# Fitting an antibody to a NUDIX domain protein

The target is a NUDIX domain-containing protein from Actinomycetes, possibly a single domain of it.

Target sequence: MSTPRIREAARAIVLDETDRVLLLRYDEGDGVFWATPGGALDPGEDHLAAARRELAEELGVIDVELGPKVATRSKEHLIQGKITQQIESYFICARKARELFGGGSSPQARS

Starting antibody Fv: VH: QVQLVQSGAEVKKPGASVKVSCKASGYSFTRNRIHWVRQAPGQGLEWMGYIVPKVSEPKYNEKFKGKATMTSDTSASTAYMELSSLRSDDTAVYYCARIKRGAWSFPYWGQGTTVTVSS VL: DIVMTQSPSTLSASVGDRVTITCKASQSINNYLAWYQQKPGKAPKLLISDTGMLQSGVPSRFSGSGSGTEFTLTISSLQPDDFATYFCQQDYDSPRTFGQGTKLEIK

Co-folded model of the target and the binder:
Amino acid sequence: MSTPRIREAARAIVLDETDRVLLLRYDEGDGVFWATPGGALDPGEDHLAAARRELAEELGVIDVELGPKVATRSKEHLIQGKITQQIESYFICARKARELFGGGSSPQARS
Amino acid sequence: QVQLVQSGAEVKKPGASVKVSCKASGYSFTRNRIHWVRQAPGQGLEWMGYIVPKVSEPKYNEKFKGKATMTSDTSASTAYMELSSLRSDDTAVYYCARIKRGAWSFPYWGQGTTVTVSS
Amino acid sequence: DIVMTQSPSTLSASVGDRVTITCKASQSINNYLAWYQQKPGKAPKLLISDTGMLQSGVPSRFSGSGSGTEFTLTISSLQPDDFATYFCQQDYDSPRTFGQGTKLEIK
């Protein structure tokens, strides 16, 4: 029996001026869900690099300073008799949504 | 539904350059990276790197730095790869490919673009 | 870079045969291995991800197993449509690397 693949992800917590959390609508073809900006680590990628890359991909922002990890979420799914473990690490974005998008774009970007 | 359609075959002389395009449809272009993979005649596959379309930011396999330049045009939903200073050993089929979000393998491929470099 | 070595390079077989293709990694890649099928003039087709997770639409005669450094692709009863070249690919570390390929030919 093969060991279940660990799926590691990094996510950024981006807050507005009243400390509400920015969520994005993900439509991946197999369902719609809402989550903080982020996603799975690439091969050989560390968590902060992944979070910064995902902010560039999802929101078009670069050179964003991220704080330390503030939360971890781990859950297990039984898929086709195999346990799949997802581990998500959350990092606070040092800048508020208004500071990142202050020149025009909606801070609640959607695809 | 996901489609990646590449530009047509090219024949070039050594020293020239070529720009291959990969037009995407059926998904959010700006939220998904486009990877490039080459296959020399009768050879295996080599991962070349990717482009982050929203900011036109590439990451290269070190082997191809200086040879390949990856860009994107979000208004056209198109990724580009330019190969410079072509040599005969740059003769290959060049593919664009895409992962499914949350995965690492390539379920989506363009049809390939054959670049032939001959003197 | 992680080197992926396939064996055999060429395999001759008949319809109905059971065939096994081996892929070895130069270091442990856990279960982060995919298998692709490629026919002449066509793009690779992803068959299996995560060592043994069969992709949608891929016939159940295909299976994958292994862990660490040694992996296998098995076709339990070879069909005419299965004559192609097969590649393994690791997605454990950057850069992603592929095996050199195994050409499966009709005997």
């Amino acid at each position: 029996m093969s060991t279940p693949r660990i799926r590691e992800a990094a996510r950024a917590i981006v807050l507005d001026e009243t400390d509400r959390v920015l969520l994005l609508r993900y439509d991946e073809g197999d369902g719609v869900f809402w989550a903080t900006p982020g996603g799975a680590l690439d091969p050989g990628e560390d968590h902060l690099a992944a979070a910064r890359r995902e902010l560039a991909e999802e929101l078009g922002v670069i050179d964003v300073e991220l704080g330390p990890k503030v939360a971890t979420r781990s859950k297990e799914h039984l898929i086709q008799g195999k346990i799949t473990q997802q581990i998500e690490s959350y990092f606070i974005c040092a800048r508020k949504a208004r500071e990142l998008f202050g020149g025009g774009s909606s801070p609640q970007a959607r695809s | 539904q996901v489609q990646l359609v590449q530009s047509g075959a090219e024949v070039k002389k050594p020293g020239a350059s070529v720009k291959v395009s990969c037009k995407a449809s059926g998904y959010s272009f700006t939220r998904n990276r486009i990877h490039w993979v080459r296959q020399a005649p009768g050879q295996g596959l080599e991962w070349m790197g990717y482009i982050v379309p929203k900011v036109s930011e590439p990451k290269y396999n070190e082997k191809f730095k200086g040879k390949a330049t990856m860009t994107s045009d979000t208004s056209a939903s198109t990724a580009y790869m330019e190969l410079s200073s072509l040599r005969s050993d740059d003769t290959a089929v060049y593919y664009c490919a895409r992962i499914k979000r949350g995965a690492w393998s390539f379920p989506y491929w363009g049809q390939g673009t054959t670049v032939t470099v001959s003197s | 870079d992680i080197v992926m070595t396939q064996s055999p390079s060429t395999l001759s077989a008949s319809v109905g045969d059971r065939v096994t293709i081996t892929c070895k990694a130069s270091q442990s890649i856990n279960n982060y291995l995919a298998w692709y099928q490629q026919k002449p003039g066509k793009a690779p087709k992803l068959l299996i991800s995560d060592t043994g997770m069969l992709q949608s639409g891929v016939p159940s005669r295909f299976s994958g197993s292994g862990s660490g450094t040694e992996f296998t692709l098995t076709i339990s009863s070879l069909q005419p449509d299965d004559f192609a070249t097969y590649f393994c690919q690791q997605d454990y570390d950057s850069p992603r690397t592929f095996g050199q390929g195994t050409k499966l030919e009709i005997k």

The site on the target includes basic strand residues (R5, R7, K82), a loop from L41 to G44, and a helix bearing the acidic E57 and E58. Antibody residues are marked heavy or light, and numbering is sequential along each chain. All structures and outcomes here are computed predictions, not laboratory measurements.

## Heavy W104L

Problem: What happens when the tryptophan at heavy 104, in CDR-H3, shrinks to leucine?

Solution: Predicted binding is improved. The tryptophan lies against target R5, R7, A40, D42 and P43 and hydrogen-bonds to the L41 backbone, whereas leucine only grazes L41 to P43. Light M53 now reaches target R5, so the large ring may have been crowding that region. This mutant becomes the parent.

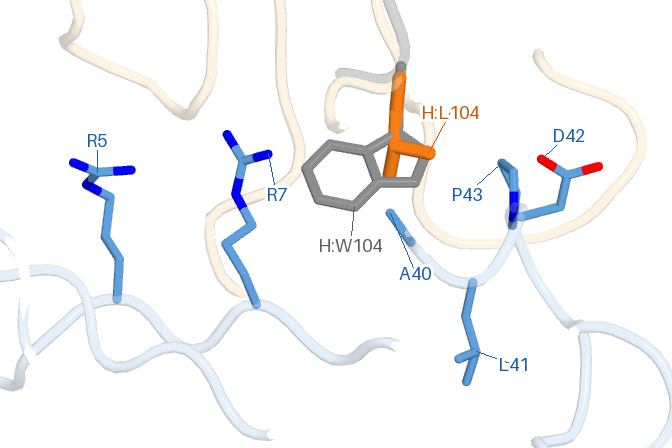
Heavy W104L, with the old side chain gray, the new one orange, and target R5, R7 and A40 to P43 blue. Each close-up shows one of several predicted models, with close polar atoms joined by dashes; a bond that most other predictions lack is treated as absent in the text.

## Heavy R31N and light M53T

Problem: How do smaller, neutral polar residues fare at these CDR-H1 and CDR-L2 positions?

Solution: The mutant scores far below the parent. Heavy R31 forms a salt bridge with target E58 and a hydrogen bond to the R25 backbone, and asparagine keeps neither. Light T53 retains target I79 but loses methionine's contacts with R5 and Q80. Either loss could matter, and new heavy-chain contacts with target E28 do not compensate.

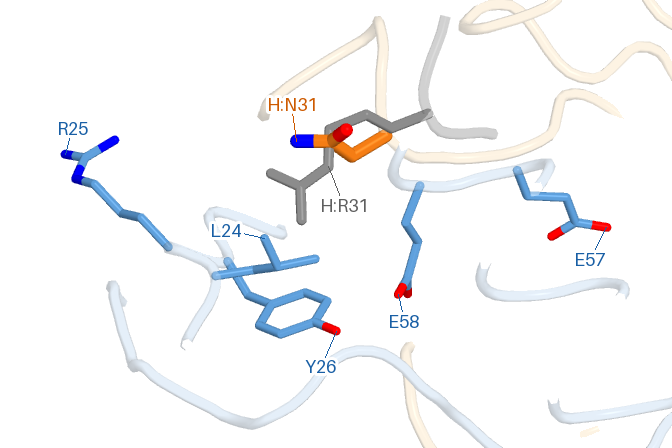
Heavy R31N beside target R25, Y26, E57 and E58.

## Light D50E and light L54S

Problem: What follows from a longer acid and a small serine in CDR-L2?

Solution: Predicted binding is essentially unchanged. Either acid at light 50 rests on target R5 and pairs with R7. Light 54 bonds to target Q80 through its backbone, which serine also supplies. The parent is kept.

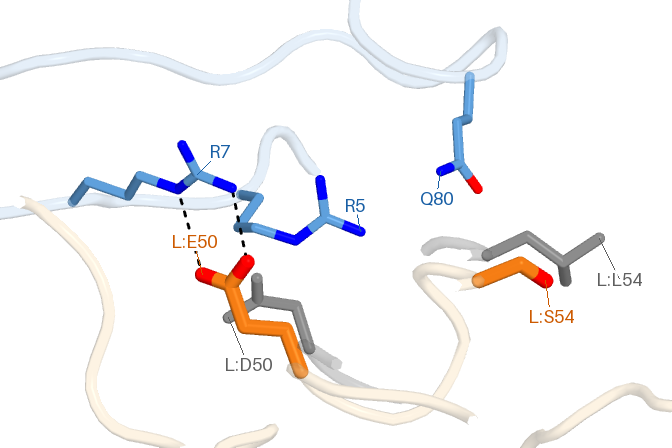
Light D50E and L54S with target R5, R7 and Q80.

## Heavy K54T

Problem: How does a short, branched threonine compare with lysine in CDR-H2?

Solution: This is a much poorer predicted binder. Lysine lies along target L59 and G60, while threonine contacts E57 and bonds to its backbone. Elsewhere, heavy R31 loses its salt bridge to target E58, and light Y32 its hydrogen bond to target I6. The cost may come from this wider shift.

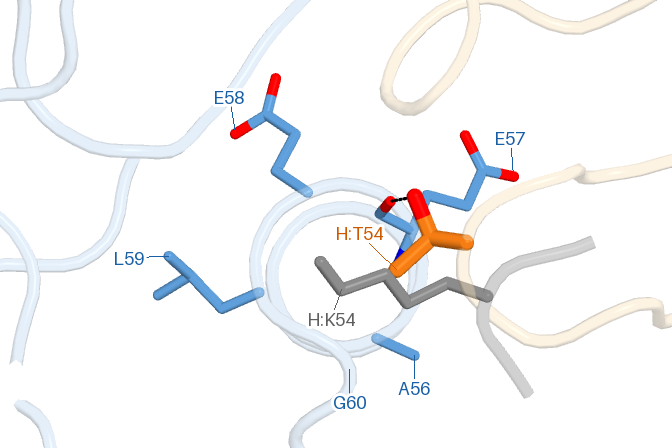
Heavy K54T against target A56 to G60.

## Heavy R31Y and light D93S

Problem: What if tyrosine replaces the CDR-H1 arginine while serine replaces a CDR-L3 aspartate?

Solution: Predicted binding is sharply reduced. The mutant cannot be placed reliably on the target, so its contacts are unknown. In the parent, heavy R31 engages target R25 and E58, while light D93 only brushes target P43 and G44. That casts suspicion on the heavy change, though neither is tested alone.

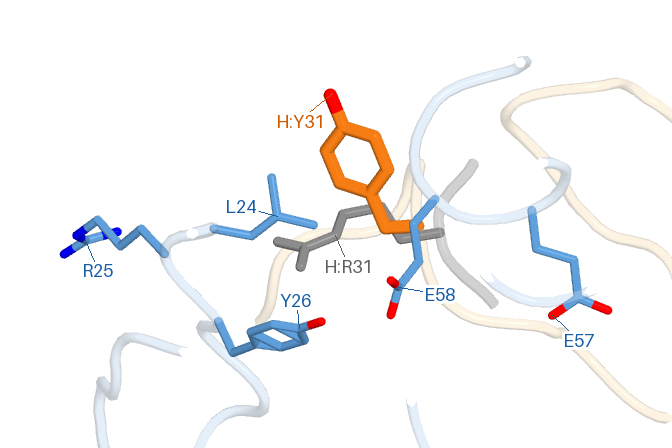
Heavy R31Y near target R25, Y26, E57 and E58.

## Light G52L

Problem: What does a hydrophobic side chain do in place of this CDR-L2 glycine?

Solution: The mutant scores about level with the parent. Glycine hardly meets target Q80 and K82; leucine rests against both and adds a backbone hydrogen bond to Q80. Light M53 loses target R5, however, perhaps offsetting the gain. Glycine stays.

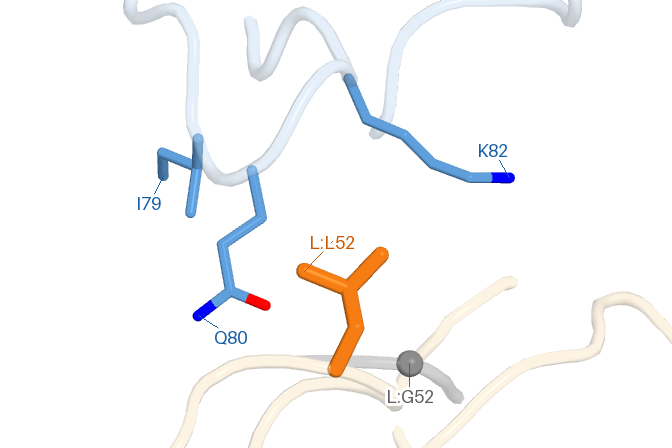
Light G52L with target I79, Q80 and K82.

## Heavy N32H and light N31D

Problem: Suppose a CDR-H1 asparagine becomes histidine and a CDR-L1 asparagine becomes aspartate. What would you expect?

Solution: The result is a better predicted binder. Light D31 keeps the contact with target R5 and adds a salt bridge to R7. Heavy 32 goes from no steady contact to grazing target E28. Charge pairing is a plausible explanation, although the changes are not separated and heavy R31 loses its bridge to target E58. Both changes pass into the new parent.

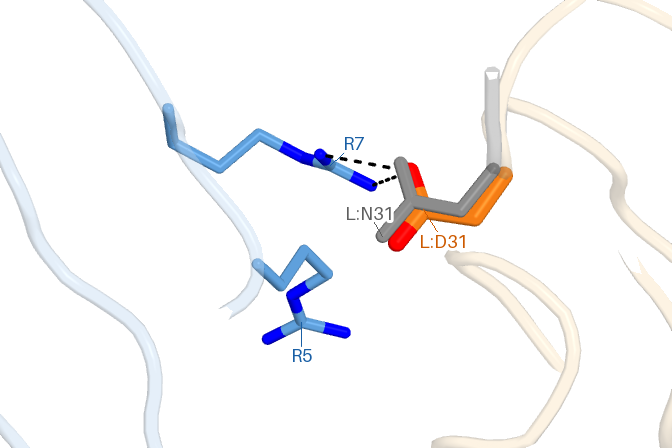
Light N31D beside target R5 and R7.

## Light Y92F

Problem: What does removing a hydroxyl from CDR-L3 do?

Solution: Predicted binding stays about the same. Light 92 meets target G44 through a hydrogen bond between backbones, which needs no hydroxyl and persists with phenylalanine. The parent stands.

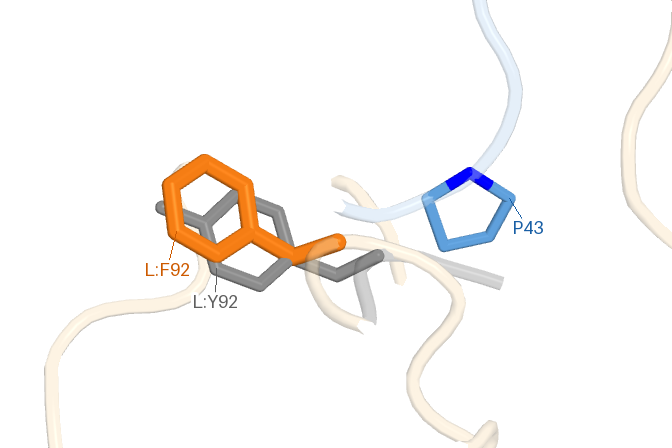
Light Y92F near target P43.

## Heavy R33K and heavy V52I

Problem: How do two conservative changes, in CDR-H1 and CDR-H2, add up?

Solution: Mutant and parent score much alike. Heavy K33 keeps arginine's salt bridge to target D42 but loses the one to E57, while still touching that residue. Heavy I52 sits against target E57 as valine does. Neither change is retained here.

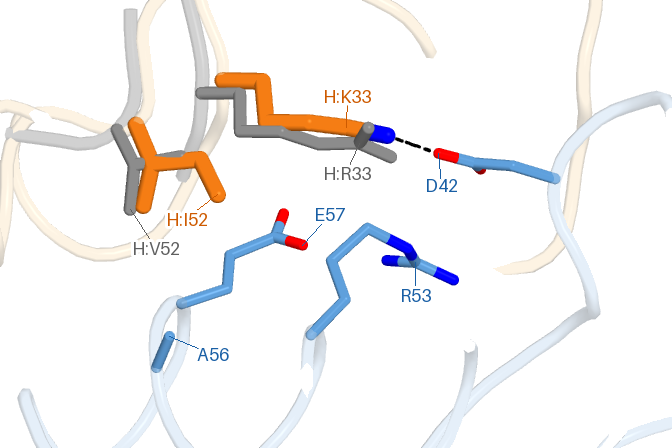
Heavy R33K and V52I with target D42, R53, A56 and E57.

## Light L54N

Problem: What if this CDR-L2 leucine becomes a polar asparagine?

Solution: Predicted binding is effectively unchanged, and leucine stays. As with serine, the backbone hydrogen bond to target Q80 survives, suggesting that the side chain matters little.

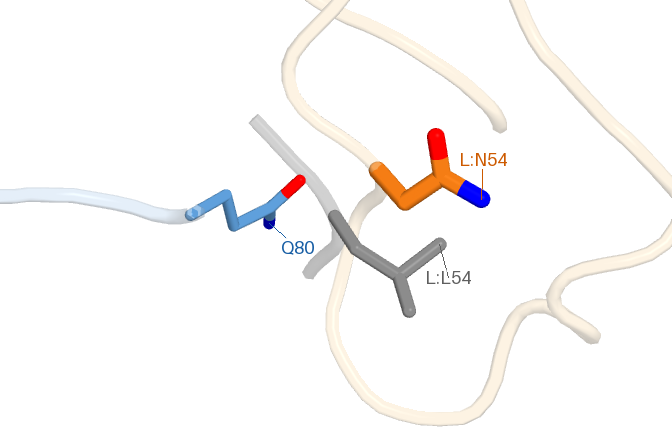
Light L54N beside target Q80.

## Heavy R33K and heavy K54S

Problem: How does lysine at heavy 33 combine with serine at heavy 54?

Solution: Predicted binding falls steeply. Heavy K33 keeps the bridges to target D42 and E57, though it no longer leans on R53. Heavy S54 exchanges lysine's packing along target E57, L59 and G60 for hydrogen bonds to the A56 and E57 backbones. Given the threonine result, that exchange may be costly in this parent, but heavy R33K could contribute.

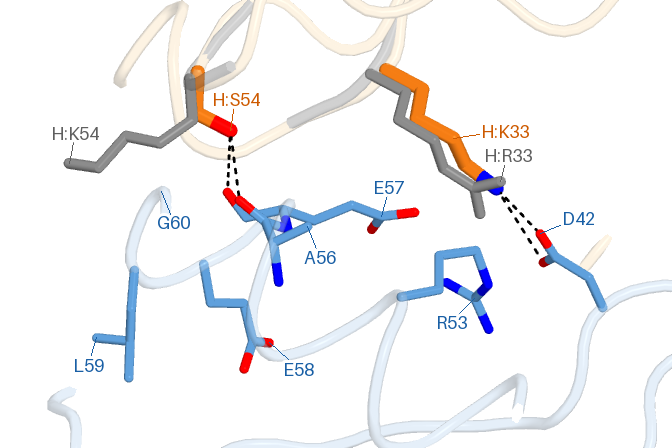
Heavy R33K and K54S with target D42, R53 and A56 to G60.

## Heavy L104Y and light Y32W

Problem: What comes of larger, aromatic side chains in CDR-H3 and CDR-L1?

Solution: The mutant is a poorer predicted binder. Unlike the lightly touching leucine, heavy Y104 bonds to the target L41 backbone and presses on P43. Light 32 moves from target R7 to R5, and light D31 trades its bridge to target R7 for one to K82. Added bulk may disturb the arrangement around target R7, though either change could be responsible.

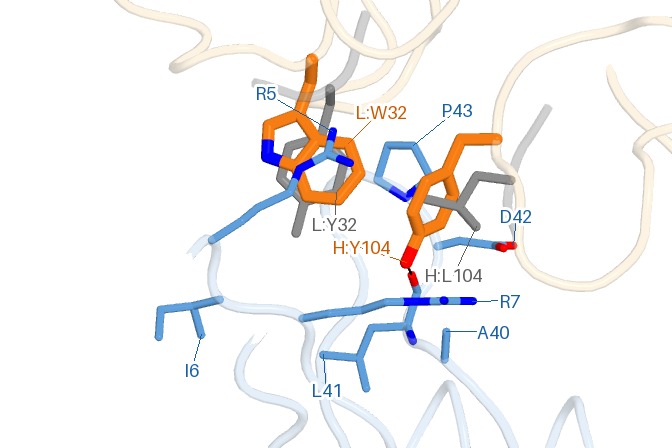
Heavy L104Y and light Y32W with target R5 to R7 and A40 to P43.

## Heavy V52I and light G52D

Problem: Now pair the CDR-H2 isoleucine with an aspartate in CDR-L2. What happens?

Solution: The mutant scores above the parent and replaces it. Where glycine only skims target Q80, light D52 forms salt bridges with target R5 and K82. Heavy I52 adds target A56 to valine's contact with E57. Isoleucine brought no gain alongside heavy R33K, nor did leucine at light 52, so the new charge is the likelier cause, though it is never tested alone.

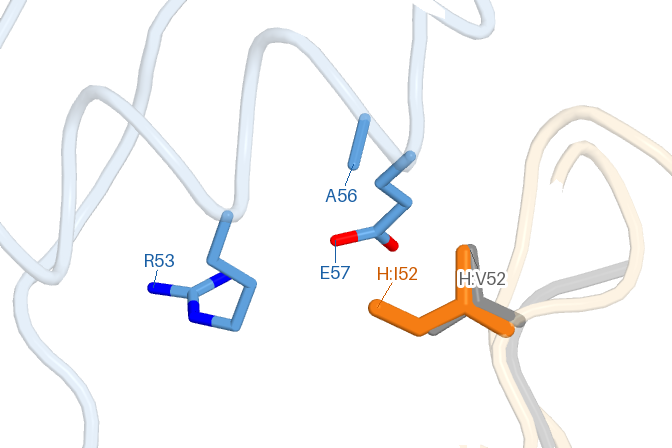
Heavy V52I against target R53, A56 and E57.

## Heavy H32Y and heavy E57L

Problem: What do tyrosine in CDR-H1 and leucine in place of a CDR-H2 glutamate do?

Solution: Predicted binding hardly moves. Heavy H32 grazes target E57 in this parent, and heavy E57 grazes target I62. Neither replacement makes a steady contact, so both positions appear peripheral. The parent is kept.

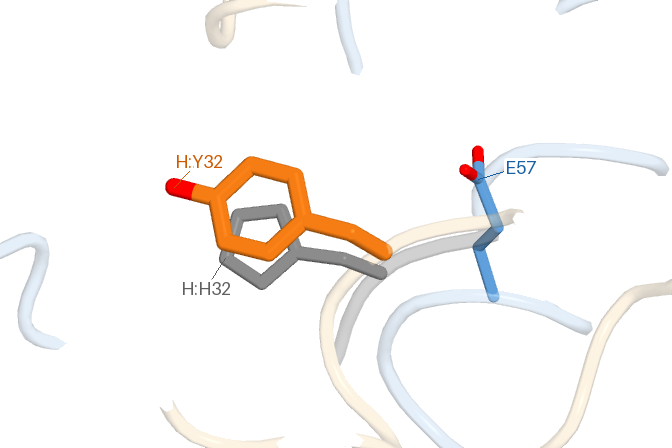
Heavy H32Y near target E57.

## Heavy K54S and heavy K100A

Problem: What if lysines in CDR-H2 and CDR-H3 both give way to small residues?

Solution: The mutant roughly ties with the parent and is set aside. Heavy S54 again bonds to the target A56 and E57 backbones, giving up packing on E58 to G60. Heavy 100 has no steady contact either way. The contacts do not explain why serine is now tolerated; the different parent or the accompanying change may compensate.

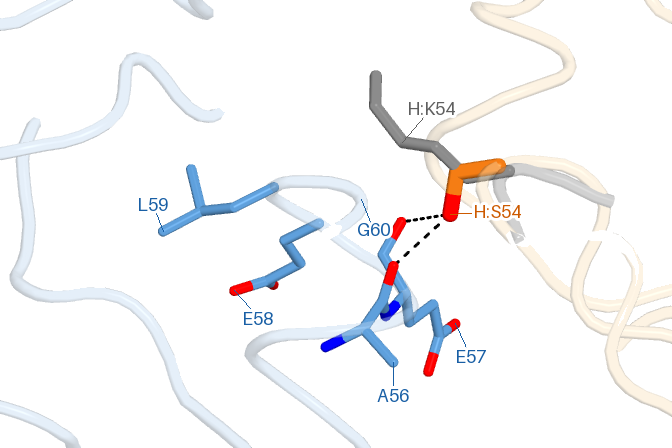
Heavy K54S with target A56 to G60.

## Heavy K54N and light Y92I

Problem: How does asparagine at heavy 54 fare alongside isoleucine in CDR-L3?

Solution: Predicted binding is about unchanged. Heavy N54 loses target E58 and L59, but keeps G60 and bonds to the E57 backbone. Light I92 preserves the backbone bond to target G44 without an aromatic ring. The parent remains.

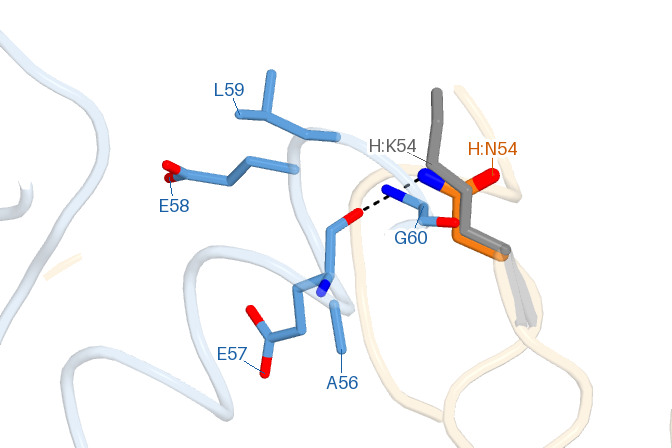
Heavy K54N beside target A56 to G60.

## Light M53Q and light R96M

Problem: What results from a polar glutamine in CDR-L2 and an uncharged methionine in CDR-L3?

Solution: Predicted binding is reduced. Light Q53 holds target I79 and Q80 but loses R5 and K82, while light M96 gives up arginine's contact with target P43. Lost packing at either position could account for the decline, and neither change is kept.

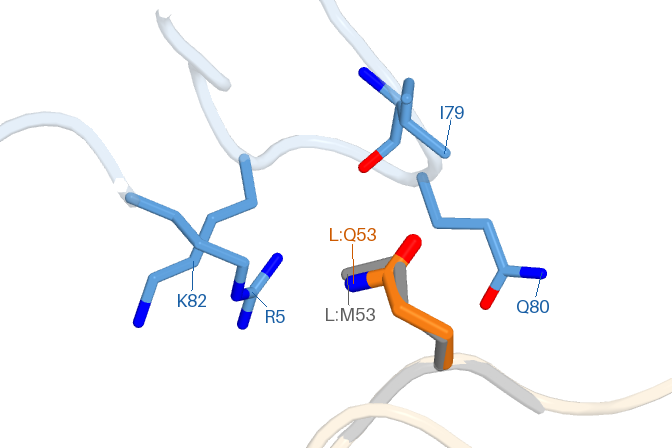
Light M53Q with target R5, I79, Q80 and K82.

## What this target wants from a binder

The best design of the series carries heavy N32H, V52I and W104L with light N31D and G52D. It is a far better predicted binder than the start, with a confidently modelled interface.

Final sequence: VH: QVQLVQSGAEVKKPGASVKVSCKASGYSFTRHRIHWVRQAPGQGLEWMGYIIPKVSEPKYNEKFKGKATMTSDTSASTAYMELSSLRSDDTAVYYCARIKRGALSFPYWGQGTTVTVSS VL: DIVMTQSPSTLSASVGDRVTITCKASQSINDYLAWYQQKPGKAPKLLISDTDMLQSGVPSRFSGSGSGTEFTLTISSLQPDDFATYFCQQDYDSPRTFGQGTKLEIK

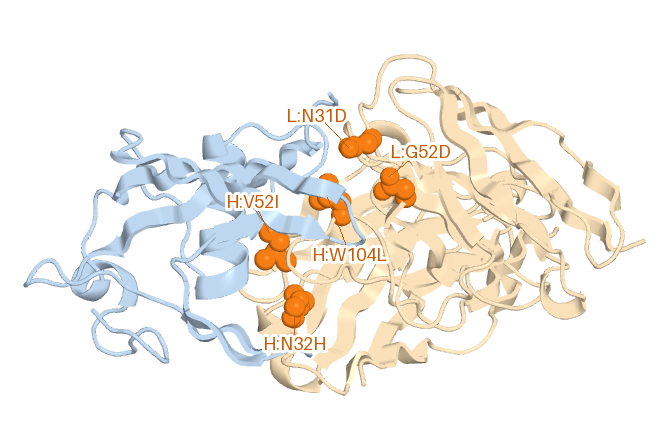
The whole final complex, with the target pale blue, the binder pale orange, and side chains that differ from the start as orange spheres.

The predictions favor acidic side chains at light 31, 50 and 52, facing target R5, R7 and K82. Beside them, methionine at light 53 spans target R5 and I79, Q80 and K82, and light Y32 rests on target R7. Across the site the charges reverse: heavy R33 pairs with target D42 and E57, and heavy R101, never varied, with target E58.

Medium-sized hydrophobic residues supply packing, with heavy I52 and V55 near the target helix and heavy L104 joining light R96 on target P43. Light 54 and 92 bond through their backbones and accept every replacement tried.

The predictions argue against a bulky aromatic at heavy 104, even though it makes more contacts. They also counsel keeping heavy R31, light M53 and light R96, although that evidence comes only from paired changes, and heavy R31 is not among the final design's main contacts. Lysine is the safest choice at heavy 54, where shorter polar residues preserve predicted binding only in some combinations.